Target: Cornifelin from Bos taurus, MSYPVTSQPQSASTCYQTQLSDWHTGLTDCCNDMPVCLCGTFAPLCLACRISDDFGECCCTPYLPGGLHSLRTGMRERYRIQGSIGKDWAALTFCLPCALCQMARELKIRE
Starting binder, a 67-residue minibinder: SMRDEAIRRLENGFNGAIRHAEEGLAFMDRLIAEGESAEEIREVIEESIEALKKMREVMKEVIRAVL

Predicted starting complex, target first:
């Protein structure tokens, strides 16, 4: 169970914030699924296409400007994963393989 | 050798990505020093650097094993 604003028992609650989860795996867990890790390292656009297709979007989406950012943010919204657009940008910009692998692993878990 | 060249190219790629992320980290530090709320974004960049370093070493081992 993830923590919407903190791991402590924050009763914060306004509507629905208490139901946010986290990613099941972290950015640093890339090697937990070696086939995904290898694909993300050596063929990131192929992995992105598979992620997009599995998410129900066109395989062309990762090639569009902002396509990967929209896909990651959309995935967080669909599965109610906590985060922000700024954090999505940072993950994709500074470790694209990590972000793609995390997204791919998440889709496998949520199937 | 072909293996050594592949390892060198891989290492250069990861080192370049790490340098790029370190520049992003420095930019976030400047924003925080100026009073901007950039702490969560900085944290993701730090995690990215850690992940890149880990992947660099794992992928070097993969290349050594298959080439």
């Amino acid at each position: 169970m993830s923590y919407p604003v903190t791991s402590q028992p924050q009763s914060a609650s306004t509507c629905y914030q208490t139901q946010l989860s986290d990613w099941h795996t972290g950015l640093t867990d890339c090697c937990n699924d070696m086939p995904v890790c290898l694909c993300g390292t050596f063929a990131p656009l192929c992995l992105a296409c598979r992620i997009s297709d599995d998410f129900g979007e066109c395989c062309c989406t990762p090639y569009l400007p902002g396509g990967l950012h929209s896909l990651r943010t959309g995935m967080r919204e669909r599965y109610r994963i906590q985060g922000s657009i700024g954090k999505d940008w940072a993950a994709l910009t500074f470790c694209l393989p990590c972000a793609l692998c995390q997204m791919a692993r998440e889709l496998k878990i949520r199937e | 050798s072909m293996r050594d060249e592949a390892i060198r190219r891989l290492e250069n790629g990861f080192n370049g990505a790490i340098r790029h992320a370190e520049e992003g980290l420095a930019f976030m530090d400047r924003l925080i020093a100026e009073g901007e709320s950039a702490e969560e974004i900085r944290e993701v960049i730090e995690e990215s650097i850690e992940a890149l370093k880990k992947m660099r070493e794992v992928m070097k081992e993969v290349i050594r094993a298959v080439l």
Every structure, gain, loss and neutral result described here was computed, not measured at the bench.

### Mutant 1

Here is the takeaway for Glu40Gln, Ser48Asp and Leu52Ser, made together on the starting binder: predicted binding deteriorated badly. All three positions lie on the binder's helix 2. There Glu40 had packed on the target's Lys87, Ser48 on its Phe94 and Leu52 on its Cys95. The modelled mutant had no reliable placement on the target, so no new contacts could be read. One plausible reason is that the set removed a negative charge facing Lys87 and put polar groups beside Phe94 and Cys95. The starting binder remained the incumbent.

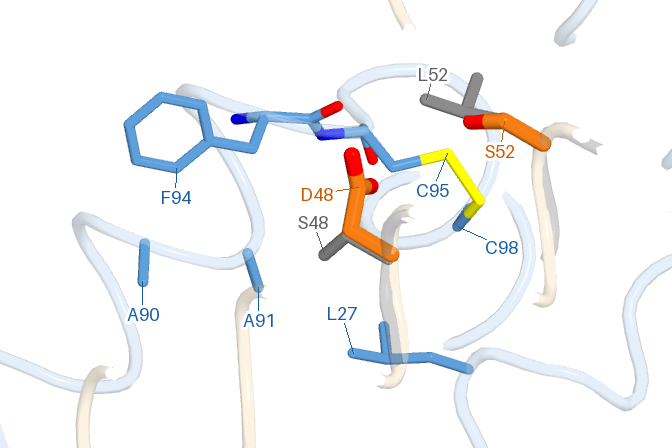
Ser48Asp and Leu52Ser laid onto the earlier design's pose, near target residues Phe94 and Cys95; the old side chains are gray, the new ones orange and the target's residues blue. Only one of the repeated predictions is pictured each time, with dashes for its possible hydrogen bonds; the description keeps to bonds found in a majority of the models.

### Mutant 2

When introduced into the starting binder, His20Glu, Leu52Asn and Val58Ile were predicted to impair binding to the target severely. His20, on helix 1, had packed on the target's Phe94; on helix 2, Leu52 had packed on Cys95 and Val58 on Cys31 and Met34. None of these contacts could be traced in the mutant, whose docked position was uncertain. Val58Ile was a mild change, hydrophobic for hydrophobic, so the charge placed near Phe94 and the polar amide near Cys95 may have mattered more, though the three were not separated. The incumbent was unchanged.

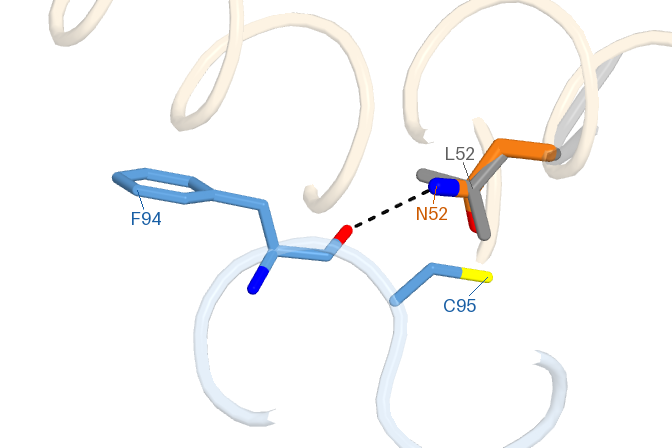
Leu52Asn beside target residues Phe94 and Cys95.

### Mutant 3

With Ala21Leu, Glu50Gln and Leu52Pro, the binder may well bind the target far less avidly, according to the prediction. In the incumbent, still the starting binder, Ala21 of helix 1 packed on the target's Phe94, while Glu50 and Leu52 of helix 2 packed on Thr28 and Cys95. The model could not settle on an arrangement for the mutant. Proline disfavors the middle of a helix, which makes Leu52Pro a likely contributor; the larger Leu21 may also have crowded Phe94. The mutant was set aside.

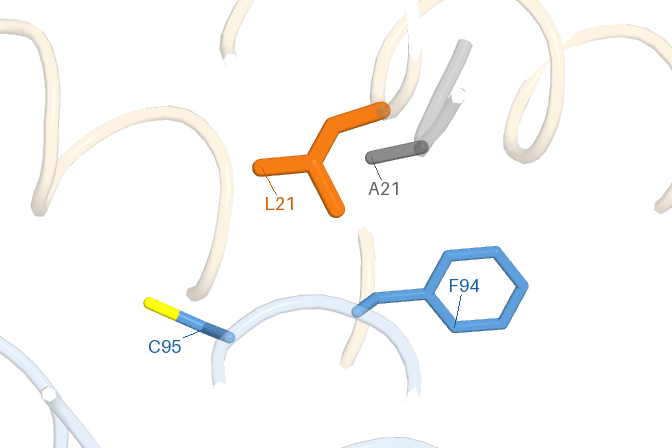
Ala21Leu near target residues Phe94 and Cys95.

### Mutant 4

What the Phe14Leu, Met59Phe and Val62Ala variant did to predicted binding, relative to the incumbent, was reduce it by a large margin. Phe14 of helix 1 had packed on the target's Thr41. Near the end of helix 2, Met59 had covered Cys37, Leu38, Thr41 and Phe42, and Val62 had packed on Leu38. All three replacements were hydrophobic, so lost polarity or charge cannot be blamed. A mismatch of size and shape is the likelier explanation, but with no dependable pose it stays a guess. The starting binder was retained.

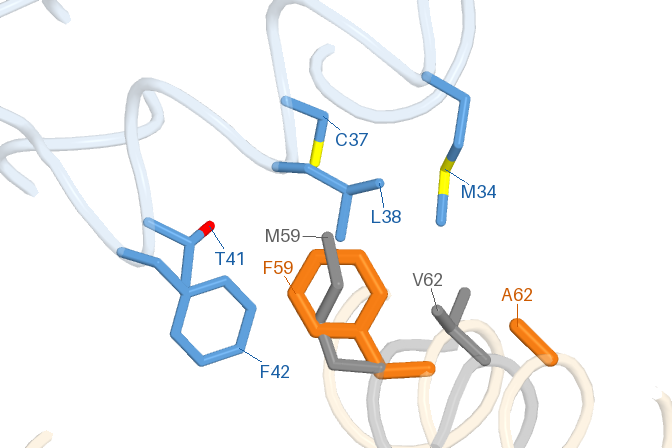
Met59Phe and Val62Ala near target residues Cys37, Leu38, Thr41 and Phe42.

### Mutant 5

The takeaway for Val44Ala, Leu52Phe and Val62Ser was again a large predicted loss of binding. In the incumbent, Val44 sat on helix 2 against the target's Lys87, Ala90 and Ala91, with Leu52 on Cys95 and Val62 on Leu38. The mutant's own contacts could not be established. Val44Ala and Val62Ser both cut back hydrophobic surface, whereas Leu52Phe added bulk; any of these could have hurt, and the combination does not say which. The next mutant therefore also started from the original sequence.

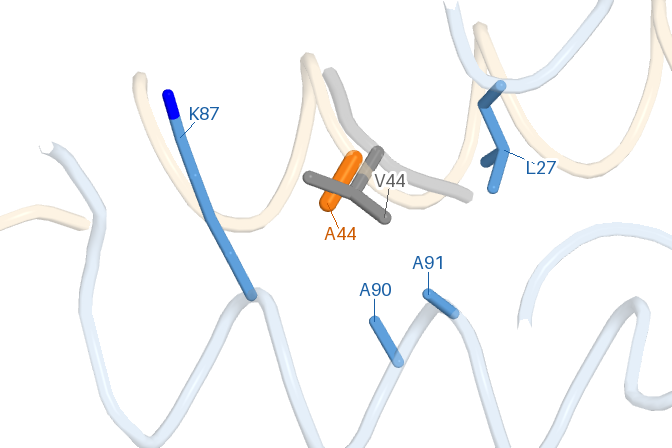
Val44Ala near target residues Lys87, Ala90 and Ala91.

### Mutant 6

Introduced together into the starting binder, Leu10Ile, His20Asn and Ala21Tyr were predicted to impair binding strongly. All three belong to helix 1. Leu10 had packed on the target's Phe42, while His20 and Ala21 had shared its Phe94. The mutant was not placed with any confidence. Exchanging Ala21 for a much larger tyrosine probably strained the packing at Phe94, and His20Asn removed an aromatic ring from the same spot. The incumbent stood.

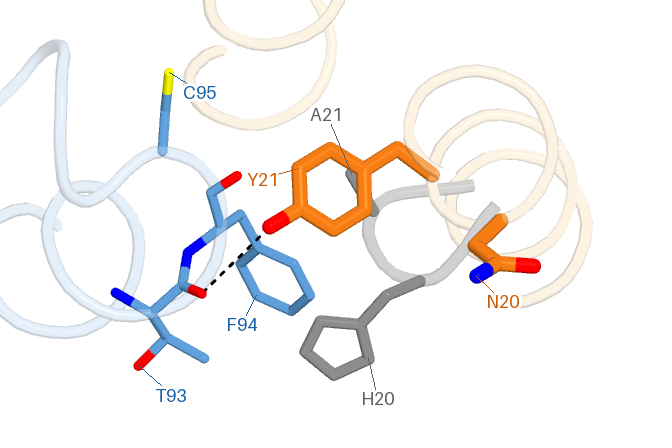
His20Asn and Ala21Tyr around target residue Phe94.

### Mutant 7

With Ile41Leu, Ile45Met and Lys54Ser, the binder was expected to bind the target much less avidly. On helix 2 of the incumbent, Ile41 packed on the target's Gly86 and Trp89, Ile45 packed on Phe94, and the Lys54 side chain hydrogen-bonded to the backbone of Thr28. No trustworthy complex was modelled for the mutant. Two of the changes kept hydrophobic character; the third swapped a long, charged side chain for a short one that probably could not reach as far. The mutant was not carried forward.

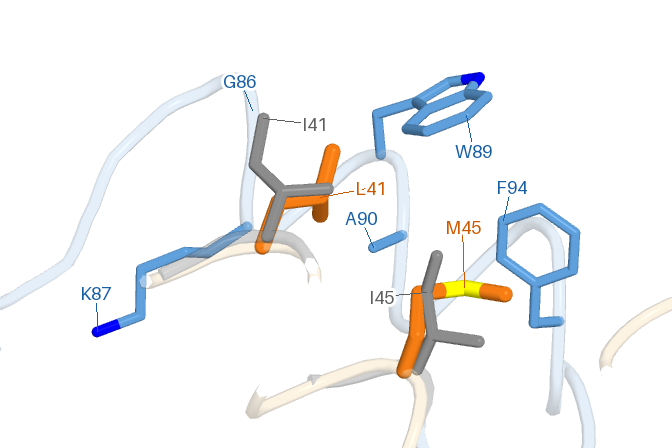
Ile41Leu and Ile45Met laid onto the earlier design's pose, near target residues Gly86, Trp89 and Phe94.

### Mutant 8

What the Leu10Phe, Glu47Tyr and Ser48Val variant did to computed binding, relative to the incumbent, was reduce it greatly. Leu10 had packed on the target's Phe42 and Ser48 on its Phe94, while Glu47 had only grazed Leu27 and Thr28. Every replacement was more hydrophobic or bulkier than the residue it displaced, yet the model found no convincing fit. Excess bulk in a close interface is a reasonable suspicion, not a demonstrated cause. The starting sequence stayed in place.

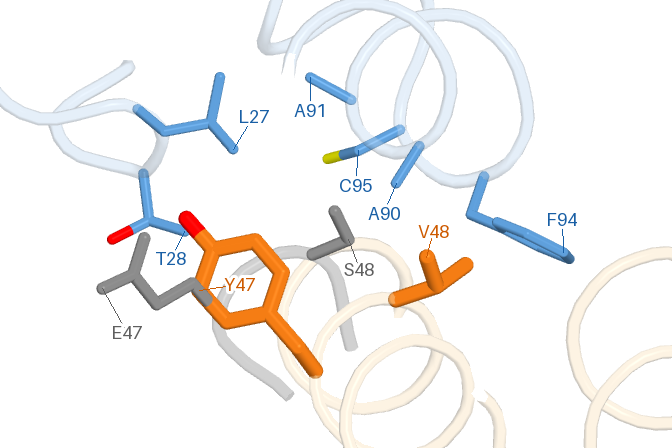
Glu47Tyr and Ser48Val near target residues Leu27, Thr28 and Phe94.

### Mutant 9

For Phe14Tyr, Ser48Pro and Leu52Val, the takeaway was a steep predicted fall in binding. The incumbent had used Phe14 against the target's Thr41, Ser48 against Phe94 and Leu52 against Cys95. These contacts had no reliable counterparts in the mutant. Ser48Pro put a proline within helix 2, where it would be expected to disturb the helix carrying most of the interface. Phe14Tyr and Leu52Val were gentler changes, but their separate effects are unknown. The incumbent was kept.

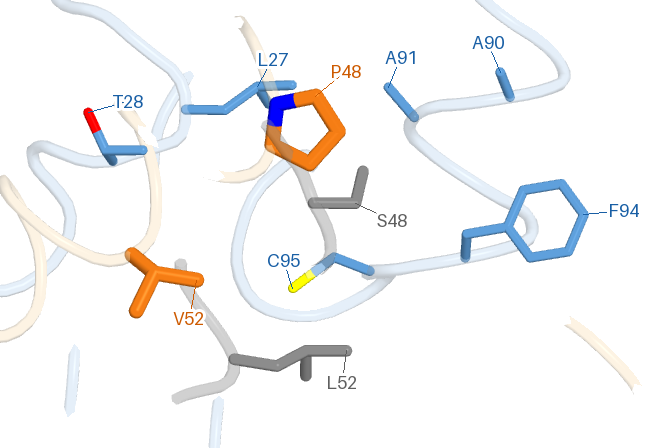
Ser48Pro and Leu52Val laid onto the earlier design's pose, near target residues Phe94 and Cys95.

### Mutant 10

When His20Glu, Glu47Phe and Lys54His were introduced into the starting binder, predicted binding was heavily impaired. His20 had packed on the target's Phe94, Glu47 had made only marginal contact with Leu27 and Thr28, and Lys54 had held the backbone of Thr28 through a side-chain hydrogen bond. The mutant's pose was too uncertain to show what replaced them. Histidine is shorter than lysine and may not have preserved that bond; the new negative charge near Phe94 may also have been unfavorable. The starting binder was again retained.

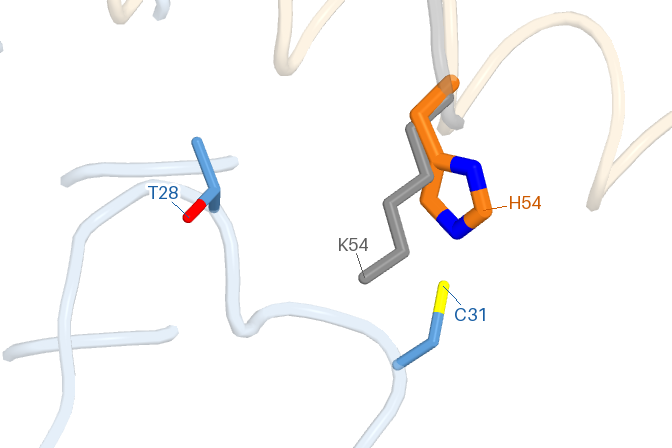
Lys54His laid onto the earlier design's pose, near target residues Thr28 and Cys31.

### Mutant 11

With Ser48Ala, Glu50Ser and Met55Leu, the binder may well bind the target more avidly; the predicted gain was plain. This time the pose was readable. Ala48 still packed on the target's Phe94, Ser50 made only slight contact with Thr28 where Glu50 had packed, and Leu55 kept Cys30 but gave up Pro97. The listed contacts thus shrank rather than grew, and they do not explain the gain. Ala48 may suit Phe94 better because it is less polar than serine. This triple mutant became the incumbent.

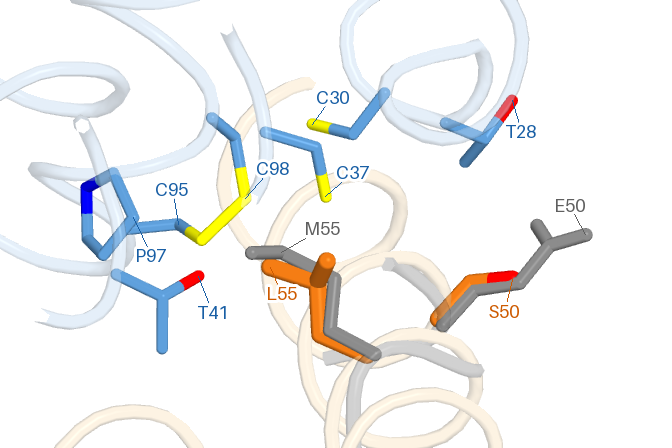
Glu50Ser and Met55Leu near target residues Thr28, Cys30 and Pro97.

### Mutant 12

What the His20Thr, Ile41Trp and Met59Glu variant did to predicted binding, relative to the new incumbent, was reduce it sharply. His20 had packed on the target's Phe94, Ile41 on Gly86 and Trp89, and Met59 on Cys37, Leu38, Thr41 and Phe42. No firm pose emerged for the mutant. Met59Glu placed a negative charge in a largely hydrophobic pocket, a probable penalty, while Ile41Trp demanded much more room. The incumbent from mutant 11 was kept.

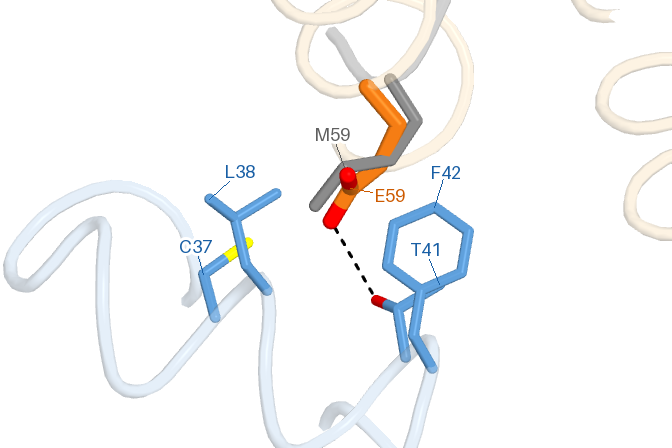
Met59Glu near target residues Cys37, Leu38, Thr41 and Phe42.

### Mutant 13

The takeaway for Phe14Lys, Glu47Asp and Val62Glu was a severe predicted deterioration. In the incumbent, Phe14 lightly touched the target's Thr41, Glu47 packed on Leu27 and Val62 packed on Leu38. The mutant could not be docked dependably. Glu47Asp preserved the charge and only shortened the side chain, whereas the other two mutations exchanged hydrophobic groups for charged ones. The latter seem the likelier source of trouble, though the trio was never split. The incumbent held its place.

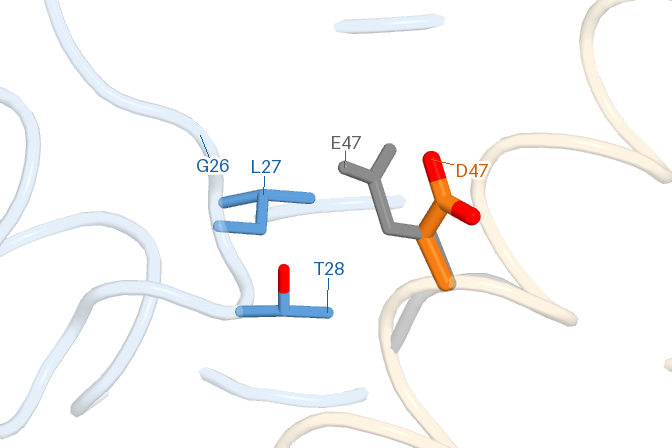
Glu47Asp near target residues Leu27 and Thr28.

### Mutant 14

When introduced into the incumbent, Ala48Ser, Ser50Glu and Leu55His were predicted to impair binding by a wide margin, even though the pose was well defined. Ser48 still packed on the target's Phe94, and Glu50 packed on Thr28 once more. His55 packed on Cys30 and Cys37 and hydrogen-bonded to Thr41. Elsewhere, Ala51 gained Leu27, but Met59 lost Cys37 and Val62 lost Leu38. The first two mutations restored starting residues, so His55 was the only difference from the starting binder. Its polar ring may have disturbed the neighboring hydrophobic packing, at a cost the added hydrogen bond did not repay. The incumbent survived.

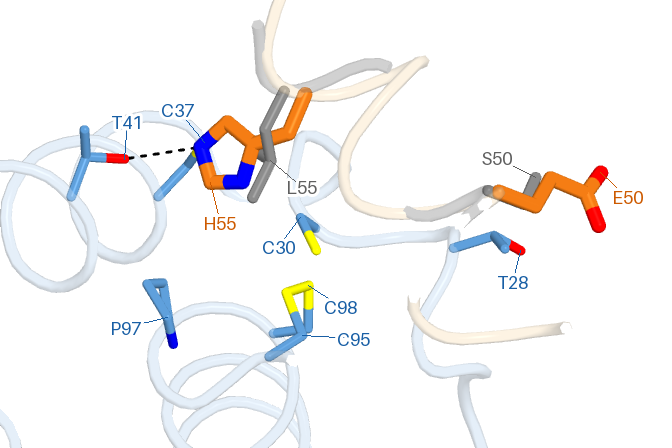
Ser50Glu and Leu55His near target residues Thr28, Cys30, Cys37 and Thr41.

### Mutant 15

With Ala21Val, Met59Lys and Val62Ile, the binder was predicted to bind the target far less avidly. The incumbent's Ala21 packed on the target's Phe94, its Met59 on Cys37, Leu38, Thr41 and Phe42, and its Val62 on Leu38. The mutant yielded no pose worth interpreting. Ala21Val and Val62Ile each added a little hydrophobic bulk, but Met59Lys brought a positive charge to a mostly hydrophobic pocket and looks the most disruptive of the three. The mutant was dropped.

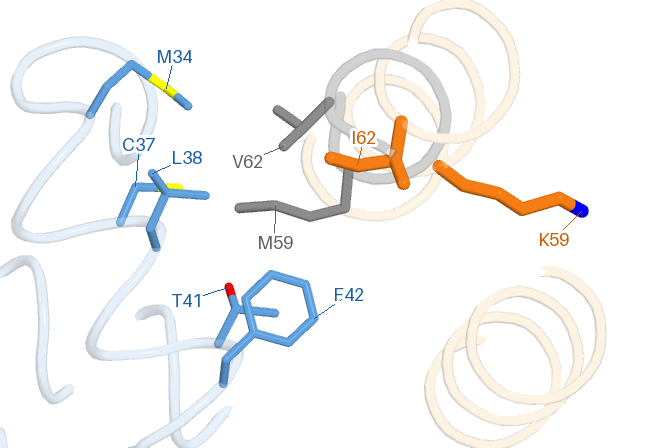
Met59Lys and Val62Ile laid onto the earlier design's pose, near target residues Cys37, Leu38, Thr41 and Phe42.

### Mutant 16

What the Glu47Asn, Leu52Ile and Met59Lys variant did to computed binding, relative to the incumbent, was reduce it substantially. Glu47 had packed on the target's Leu27, Leu52 on Cys95, and Met59 on Cys37, Leu38, Thr41 and Phe42. Once more the modelled placement was unreliable. Lysine at 59 again offered a charge where the target presents mainly hydrophobic surface, the simplest inference available; Leu52Ile changed only the shape of a hydrophobic side chain. The incumbent did not change.

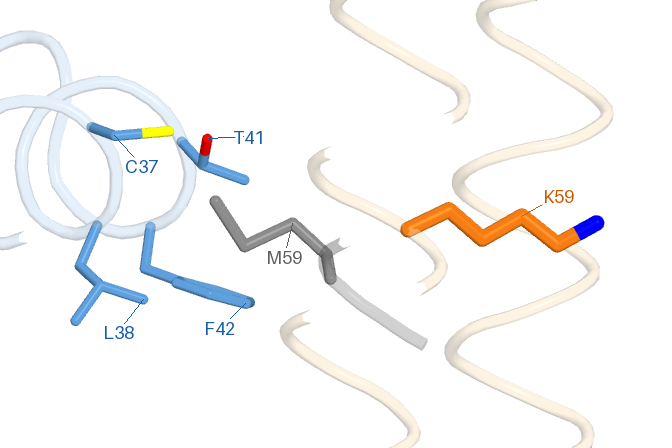
Met59Lys laid onto the earlier design's pose, near target residues Cys37, Leu38, Thr41 and Phe42.

### Mutant 17

The takeaway for Glu40Gln, Ala48Ser and Met59His was a large predicted loss of binding. In the incumbent, Glu40 both packed on the target's Lys87 and formed a salt bridge with it, Ala48 packed on Phe94, and Met59 filled the pocket of Cys37, Leu38, Thr41 and Phe42. The mutant's contacts could not be resolved. Glutamine is neutral and cannot form that salt bridge, and histidine is more polar than methionine; both probably counted against the mutant. The incumbent was retained.

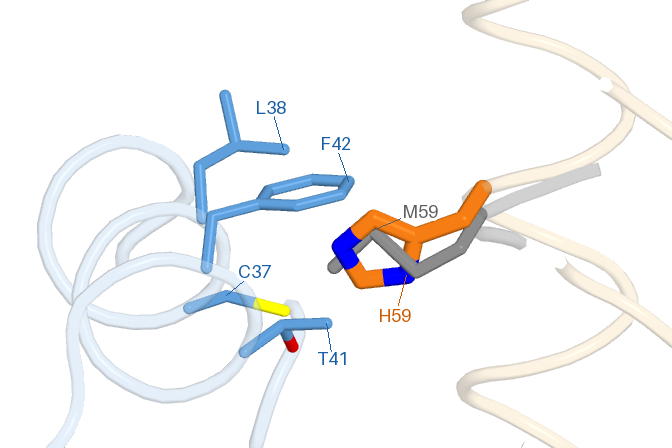
Met59His near target residues Cys37, Leu38, Thr41 and Phe42.

### Mutant 18

When introduced into the incumbent, Leu25Lys, Glu40Asp and Leu55Met were predicted to improve binding plainly. Residue 25, on helix 1, had no steady target contact before or after. Asp40 still packed on the target's Lys87, although the salt bridge was no longer seen. Met55 kept Cys30 and regained Pro97, and the binder's Met28 newly packed on Trp89. Methionine's longer, flexible side chain may account for the recovered contact, but the share owed to each mutation is unknown. This mutant became the incumbent.

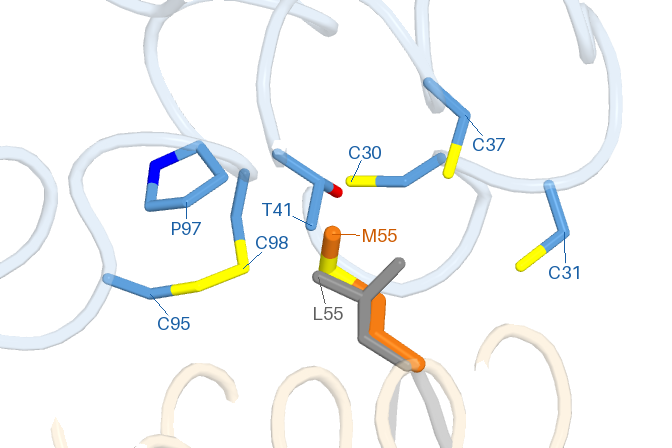
Leu55Met near target residues Cys30 and Pro97.

### Overall

The last mutant was the best design overall, predicted to bind far better than the starting binder. It differed from it by Leu25Lys, Glu40Asp, Ser48Ala and Glu50Ser; position 55 had returned to methionine.

Final binder: SMRDEAIRRLENGFNGAIRHAEEGKAFMDRLIAEGESAEDIREVIEEAISALKKMREVMKEVIRAVL

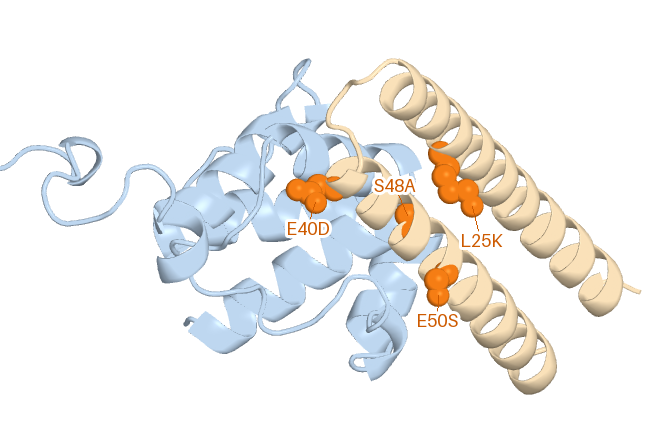
The whole final complex, with the target in pale blue, the binder in pale orange and the side chains that differ from the start as orange spheres.

The predictions favor a binder that lays a mostly hydrophobic helix 2 against this target, supported by helix 1. Met59 is the broadest anchor, over Met34, Cys37, Leu38, Thr41 and Phe42; every set replacing it, with phenylalanine, glutamate, lysine or histidine, fared far worse. Leu52 at Cys95 and Val62 near Leu38 also appeared in losing sets only, even when the substitute was hydrophobic, so shape may matter as well as polarity. Val44, Ile41 and Ile45 supply further hydrophobic contacts to Ala90, Ala91, Trp89 and Phe94.

Around Phe94, small residues seem to suit positions 21 and 48, with alanine at both in the best design. Position 55 favors methionine or leucine over histidine. An acid at position 40 suits Lys87, and Lys54 can hold the Thr28 backbone. The predictions advise against charge in the Met59 pocket, proline within helix 2 and added bulk beside Phe94. Since nearly every mutation was tested in company, these remain leanings, not isolated effects.